A methionine on one of the target's helices sat at the centre of this site, with a pair of alanines on one side and an exposed strand edge on another. The target was a helix-turn-helix protein from Alphaproteobacteria, and the binder was an 86-residue minibinder. All structures and outcomes here were model predictions, untested by experiment.

Target sequence: MNPGQPENPPLLTVEQIRMAKAALGWSNPTLAEKTGLHRNTLNRAENGEAKRSTLELLRRVFEEAGIEFIPENGGGAGIRFRNRADGTRDEH

Starting binder: PPSDELIPVKLPEGFFSMEVQGNELTFRIYDIRGLEKASEKTLREVFDFVLDLFKKTSNSLIKIGARLVLEILDKYIAKAKARAAQ

Modelled complex:
């Protein structure tokens, strides 16, 4: 019998962290500044050793910057984002 | 002229997929273990294909997606070089 809901999956994969950084063009110092995390904590996250609280913070920071995370659901894990850096539209 | 239709961008080797719809890019990695094991030659062939795509496309989202792939591949090419040099 399956209870229908697995435990919470990882909030982000290592690949999704790498994708988000590259899409935004952020260096690790920039990410540390945006998250308040120490460089060692970020290095651990990129090596698959992040605590869930670290992944939660990373996810929020990336989502606030415009990244949507796509879970691994029969396809590869990924990201989605809109082109705002191109200056095509900024209505605010 | 721009379109809201889904535009799949086929990339070689199946490591990546990229789709554009309207003002939105969707990007996925299908085979991270394959990327980590790929030879420098294979990675550079994908890199060259994507660099050509980057240079030739007029779609700004495809340009950004191609840049994303190039930046990721730079990392894996460096790893493949390090493995070969030991």
């Amino acid at each position: 019998m399956n209870p229908g809901q697995p435990e919470n999956p990882p909030l982000l994969t290592v690949e999704q962290i790498r994708m988000a950084k590259a899409a935004l063009g952020w260096s690790n110092p920039t990410l540390a500044e945006k998250t308040g995390l120490h460089r060692n904590t970020l290095n651990r996250a990129e090596n698959g050793e992040a605590k869930r609280s670290t992944l939660e913070l990373l996810r929020r920071v990336f989502e606030e910057a415009g990244i949507e995370f796509i879970p691994e659901n029969g396809g590869g894990a990924g990201i989605r984002f809109r082109n705002r850096a191109d200056g095509t539209r900024d209505e605010h | 002229p721009p379109s809201d239709e889904l535009i799949p961008v086929k990339l070689p080797e199946g490591f990546f997929s990229m789709e554009v719809q309207g003002n939105e890019l969707t990007f996925r990695i299908y085979d991270i273990r394959g990327l980590e094991k790929a030879s420098e030659k294979t990675l550079r062939e994908v890199f060259d294909f994507v660099l050509d795509l980057f240079k030739k496309t007029s779609n700004s989202l495809i340009k950004i997606g191609a840049r994303l792939v190039l930046e990721i591949l730079d990392k894996y090419i460096a790893k493949a070089k390090a493995r070969a040099a030991q």

That methionine, Met19, touched Phe27 and Ile29 on the binder's second strand, whose backbone paired with the target from Ala77 to Asn83. The binder's third helix lay against target Arg18, Ala22, Ala23 and Phe81. Each variant was built on, and compared with, the best design so far, called the template.

## Variant 1: Leu68→Tyr

Binder Leu68, on the third helix, rested against target Ala22 and Ala23. The predicted effect of tyrosine here was a looser hold. The complex could not be placed reliably, but a large ring may simply not have fitted where the helices approached so closely.

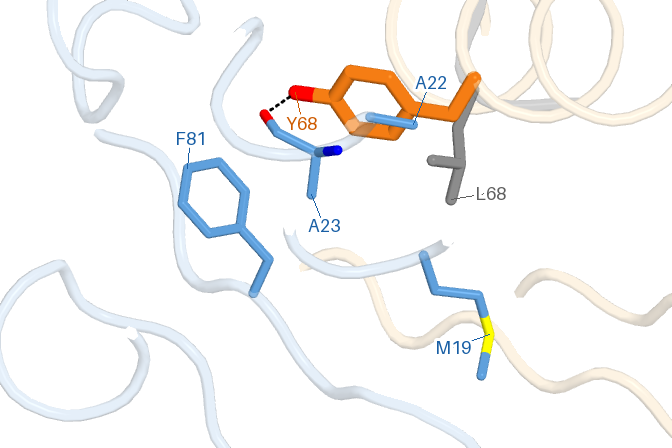
Leu68→Tyr, with the old side chain gray, the new one orange, and target Met19, Ala22, Ala23 and Phe81 blue. Each close-up shows one of several predicted models, with close polar atoms joined by dashes; the text follows the consensus of the predictions, so the two can differ.

## Variant 2: Pro1→Gly

Pro1, at the binder's N-terminus, had no lasting contact with the target. With glycine there, the binder was predicted to grip about as tightly as the template. Glycine made no stable contact either, so the position was probably too remote to matter.

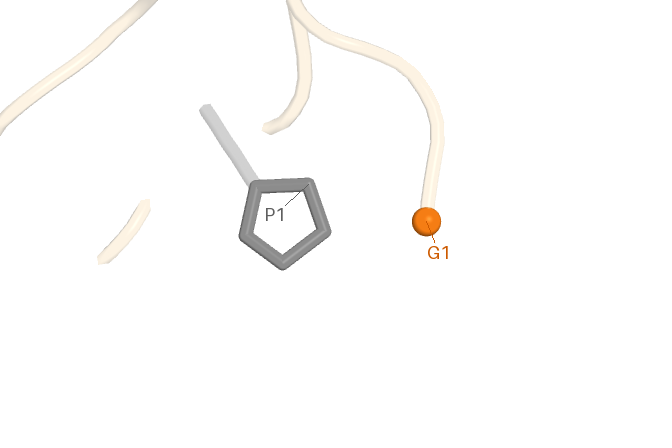
Pro1→Gly, with the old binder overlaid on the new pose and no target residue near enough to draw.

## Variant 3: Ile29→Arg

Binder Ile29 leaned on target Met19 and made a backbone hydrogen bond with target Ala77. The computed call for arginine was a loss of binding. No dependable pose emerged, though burying a charge beside methionine was a plausible cost.

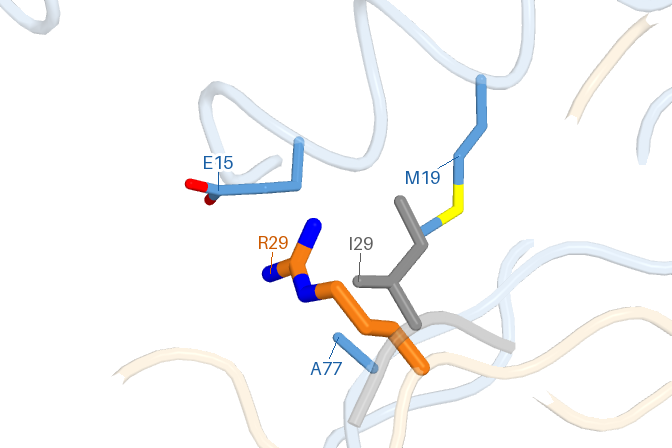
Ile29→Arg beside target Glu15, Met19 and Ala77.

## Variant 4: Phe27→Asn

Binder Phe27 also touched target Met19, while its backbone paired with target Ile79. For asparagine, the model expected binding to fall. The resulting geometry was uncertain. A polar amide was probably a poor partner for methionine, and asparagine also tends to disfavor strands.

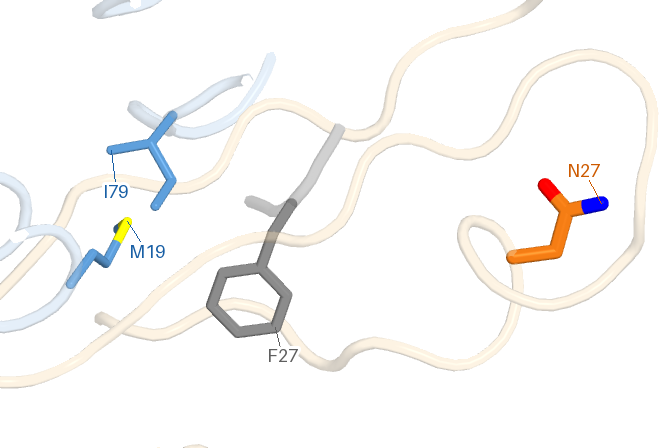
Phe27→Asn, overlaid on the earlier design's pose, with target Met19 and Ile79.

## Variant 5: Phe27→Val

The same phenylalanine against target Met19 next became valine. In the calculations this helped binding, and the variant became the template.

Valine kept both the Met19 contact and the backbone bond to target Ile79. Nearby, binder Arg28 gained contacts with target Ile70 and Gly75, while binder Leu25 stopped resting on target Phe81. Unlike asparagine, valine is nonpolar and beta-branched, so it probably suited both the methionine and the strand while taking less room than the ring.

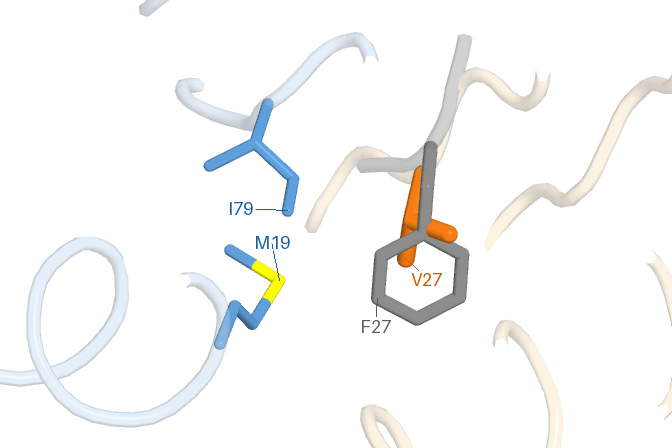
Phe27→Val beside target Met19 and Ile79.

## Variant 6: Glu24→Leu and Leu25→Tyr

On the binder's strand, Glu24 formed salt bridges with target Arg80 and Arg82, and Leu25 paired with the backbone of target Phe81. Grafting both edits onto the template loosened its predicted grip.

Leu24 still lay against the arginines but could not pair with their charges, and Tyr25 added side-chain contact with Phe81. Either the missing charge or the added bulk could have been responsible.

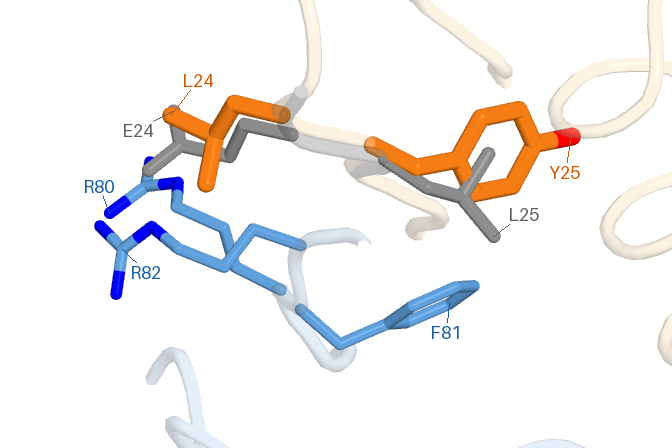
Glu24→Leu and Leu25→Tyr with target Arg80, Phe81 and Arg82.

## Variant 7: Asn23→Glu

Binder Asn23, in the loop before the strand, met target Asn83 through both backbone and side chain. With glutamate, the modelled hold was neither tighter nor looser. Only the bond between the backbones survived, suggesting that the side-chain contacts had contributed little.

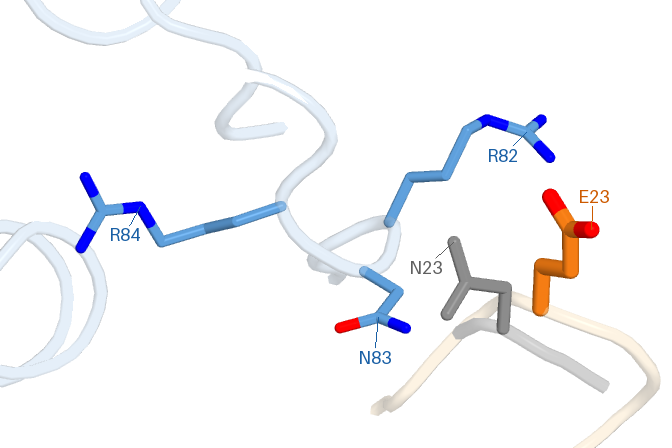
Asn23→Glu near target Arg82, Asn83 and Arg84.

## Variant 8: Leu25→His

Binder Leu25 was hydrogen bonded to target Phe81 through its backbone. Once histidine replaced it, the binder was expected to grip far more loosely than the template. There was no trustworthy pose to inspect, but a rigid, polar ring may have been ill suited to the nonpolar surroundings of Phe81.

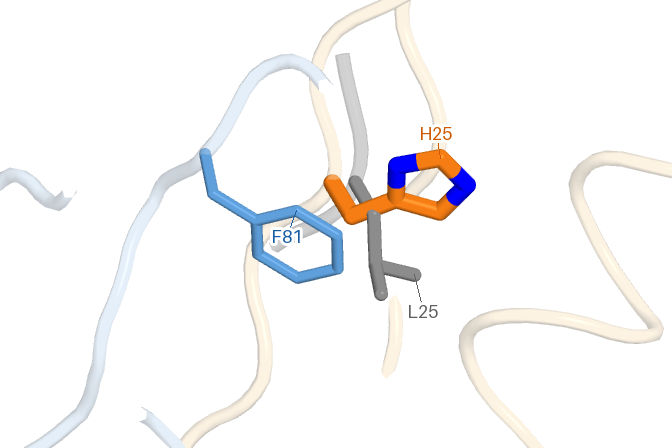
Leu25→His beside target Phe81.

## Variant 9: Glu71→Gln

Glu71, on the binder's third helix, only grazed target Arg18 and Ala22. The predicted call for glutamine was no change in binding. The new residue merely brushed Ala22, so the charge had apparently done little in this template.

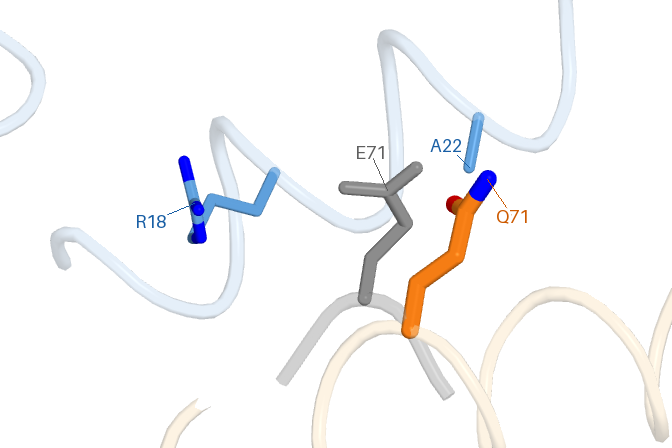
Glu71→Gln with target Arg18 and Ala22.

## Variant 10: Leu25→Phe and Arg28→Lys

Binder Leu25 paired with target Phe81. Binder Arg28 lay on target Ile70, close to the like-charged Arg80, and hydrogen bonded to the target backbone at Gly75 and Gly76. For the two edits together, the model expected binding to fall.

Phe25 settled against Phe81, and Lys28 touched target Ile70, Gly76 and Ala77 without arginine's hydrogen bonds. Losing those bonds may have hurt, as may another ring at position 25, but the effects could not be separated.

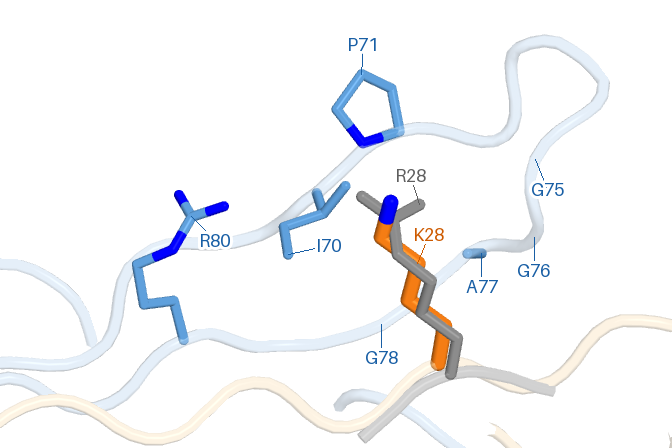
Arg28→Lys among target residues including Ile70, Gly75, Gly76, Ala77 and Arg80.

## Variant 11: Lys75→Asp

Lys75, on the binder's third helix, lay against target Arg18, bringing positive charges together. Aspartate neither helped nor hurt computed binding. It did form a salt bridge with Arg18, but exposed ion pairs often barely repay the water they displace, and contacts lost by binder Arg28 and Leu61 may have offset any benefit.

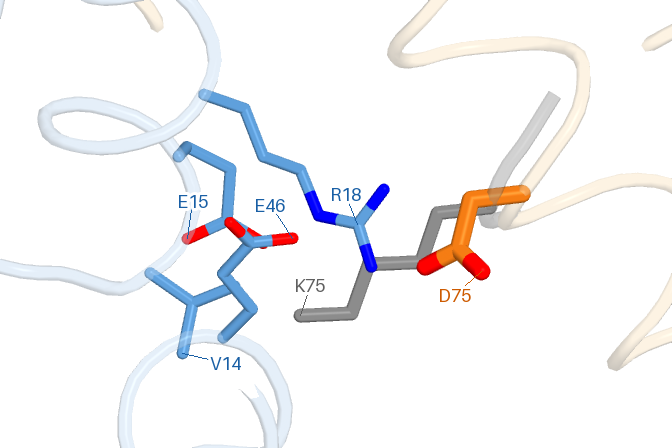
Lys75→Asp with target Val14, Glu15, Arg18 and Glu46.

## Variant 12: Ile32→Lys

Ile32, on the binder's first helix, rested against target Glu15. Putting lysine there improved the predicted grip, and the edit joined Val27 in the template. Lys32 formed a salt bridge with Glu15, probably giving the carboxylate a better partner than a hydrocarbon side chain had been.

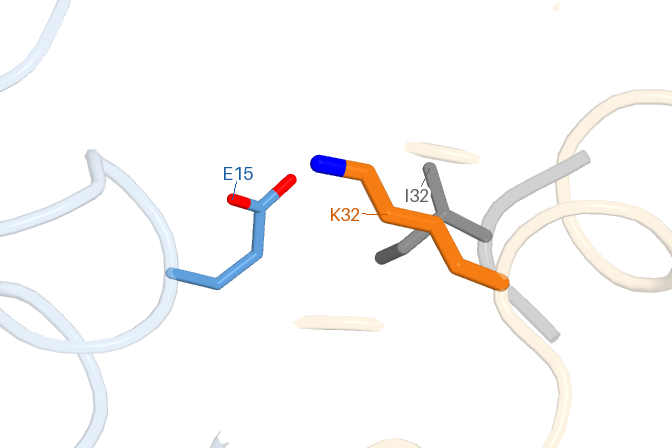
Ile32→Lys beside target Glu15.

## Variant 13: Glu24→Lys and Tyr30→Phe

Binder Glu24 was salt-bridged to target Arg80 and Arg82, while Tyr30, in the loop after the binder's strand, skimmed target Gly75. The paired edits left the predicted hold about the same.

Lys24 stayed against the arginines without the salt bridges, Phe30 sat more fully on Gly75, and binder Leu25 regained side-chain contact with target Phe81. Either the bridges were worth little or the added packing compensated for them.

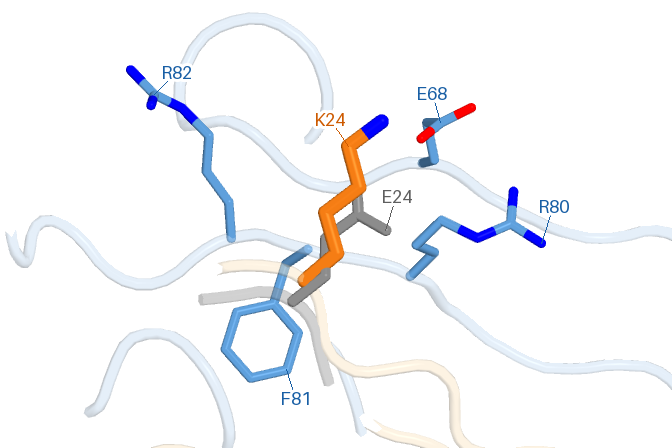
Glu24→Lys with target Glu68, Arg80, Phe81 and Arg82.

## Variant 14: Leu25→Tyr

Binder Leu25, the backbone partner of target Phe81, now became tyrosine with no accompanying edit. The binder was predicted to grip much more loosely than the template.

Tyr25 kept the backbone bond and added packing against Phe81, so the contacts did not explain the loss. The ring may have strained the binder's own packing. The result also made tyrosine a likely contributor to the loss in variant 6.

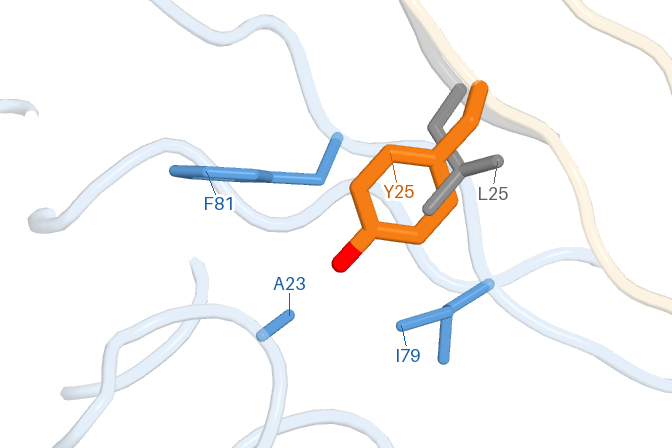
Leu25→Tyr with target Ala23, Ile79 and Phe81.

## Variant 15: Thr26→Lys

Thr26, on the binder's strand, hydrogen bonded to target Arg80. The modelled call for lysine was a loss of binding. Lys26 reached target Ile70 but gave up the hydrogen bond and brought a positive charge close to Arg80, which was probably a poor trade.

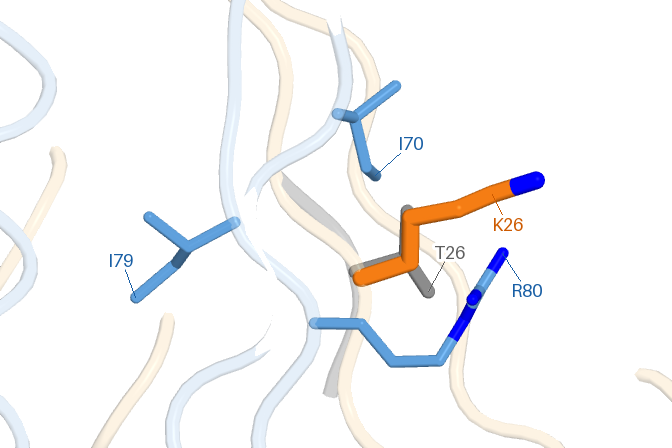
Thr26→Lys beside target Ile70, Ile79 and Arg80.

## Variant 16: Leu25→Tyr and Lys32→Ala

Binder Leu25 paired with target Phe81, and binder Lys32 held the salt bridge to target Glu15. With both replaced, the model expected binding to fall steeply. It found no reliable arrangement for the complex. Tyrosine alone had already been very costly, so any further penalty from removing the lysine remained unclear.

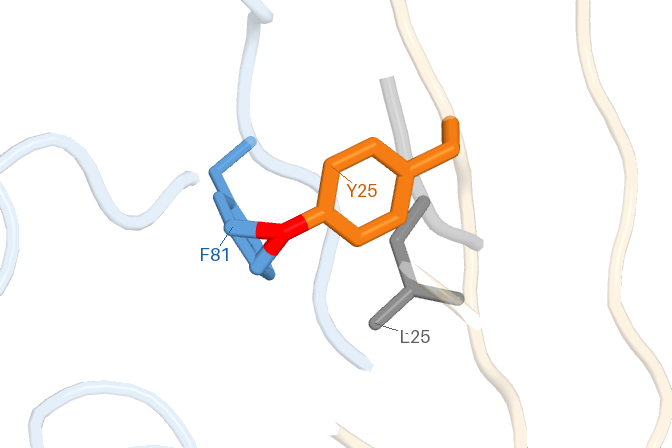
Leu25→Tyr next to target Phe81.

## Variant 17: Lys75→Phe

Binder Lys75 still sat against the like-charged target Arg18. Phenylalanine helped predicted binding and was carried into the template.

The ring lay on target Val14 and Arg18, and neighboring binder Tyr76 gained packing against target Glu15. Aspartate had also removed the repulsion without any benefit, so the gain more likely came from covering nonpolar surface on the valine and along the arginine.

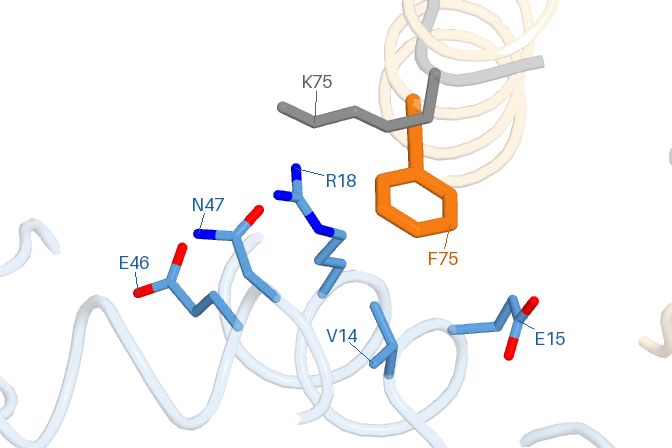
Lys75→Phe with target Val14, Glu15, Arg18, Glu46 and Asn47.

## Variant 18: Lys32→Tyr and Tyr76→Ala

Both binder residues engaged target Glu15, Lys32 through its salt bridge and Tyr76, from the third helix, through a hydrogen bond and packing. Grafting these edits onto the template greatly loosened its modelled grip.

Tyr32 only leaned on Glu15, Ala76 had no persistent target contact, and binder Glu36 ended up near that same negative charge. Depriving Glu15 of its polar partners was the likely cause, though neither edit was tested alone.

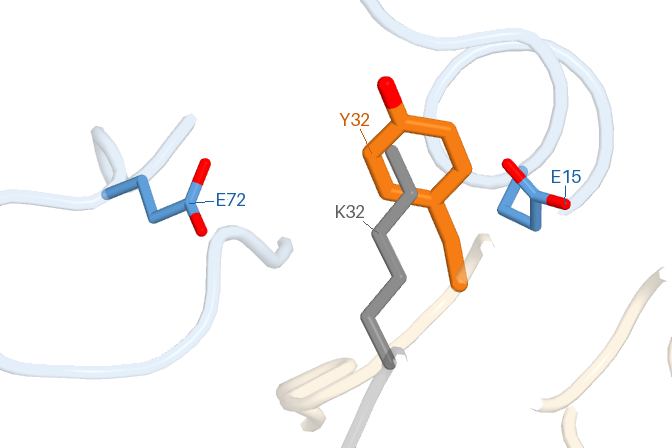
Lys32→Tyr with target Glu15 and Glu72.

## Variant 19: Tyr30→Arg and Leu68→Val

Binder Tyr30 made glancing contact with target Gly75, while binder Leu68 touched target Met19, Ala22, Ala23 and Ile79. The predicted effect of the pair was a tighter hold, and both edits were kept.

Arg30 lay against Gly75 and hydrogen bonded to its backbone. Val68 kept leucine's contacts except Ile79, and binder Arg67 gained a hydrogen bond to the backbone of target Ala23. A smaller residue may have let the helices settle closer, consistent with tyrosine's earlier loss at position 68, but neither edit could be credited separately.

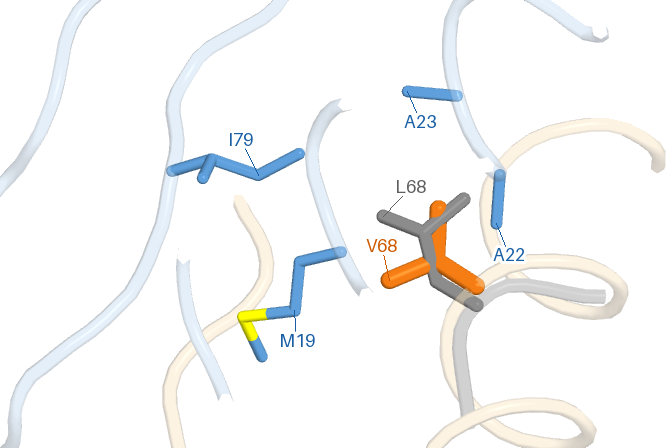
Leu68→Val with target Met19, Ala22, Ala23 and Ile79.

## The best design and what the target favored

Variant 19 was the best design overall, with predicted binding far better than that of the start. It carried Phe27→Val, Tyr30→Arg, Ile32→Lys, Leu68→Val and Lys75→Phe.

Final binder: PPSDELIPVKLPEGFFSMEVQGNELTVRIRDKRGLEKASEKTLREVFDFVLDLFKKTSNSLIKIGARVVLEILDFYIAKAKARAAQ

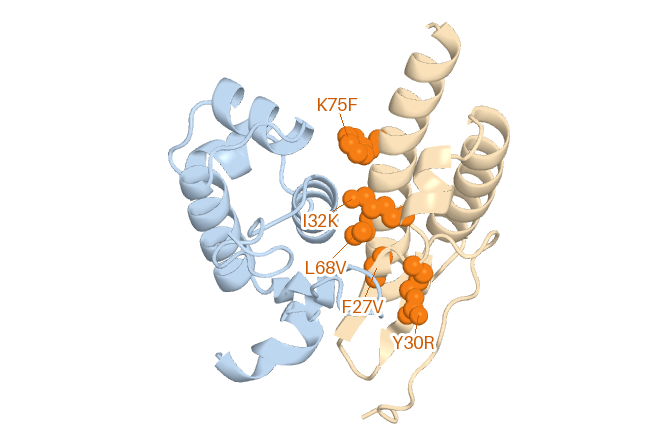
The whole final complex, with the target pale blue, the binder pale orange, and side chains that differ from the start as orange spheres.

The predictions favored a binder strand paired with the target from Ala77 to Asn83, backed by compact nonpolar side chains: leucine at binder position 25, valine at 27 and isoleucine at 29. The latter two surrounded target Met19 together with an aliphatic residue at binder position 68, which also covered the target's alanine pair.

Around that core, they favored lysine at binder position 32 and, less certainly, tyrosine at 76 as polar partners for target Glu15. Phenylalanine at 75 suited target Val14 and Arg18, and threonine at 26 suited target Arg80. Arginines at binder positions 28 and 30 fitted the target's glycine loop, although that evidence came only from paired edits. Binder positions 1, 23 and 71 tolerated the replacements tried.

The changes to avoid, on these predictions, were rings at binder positions 25 and 68, polar or charged residues at 27 and 29, a positive charge at 26, and leaving target Glu15 without a polar partner.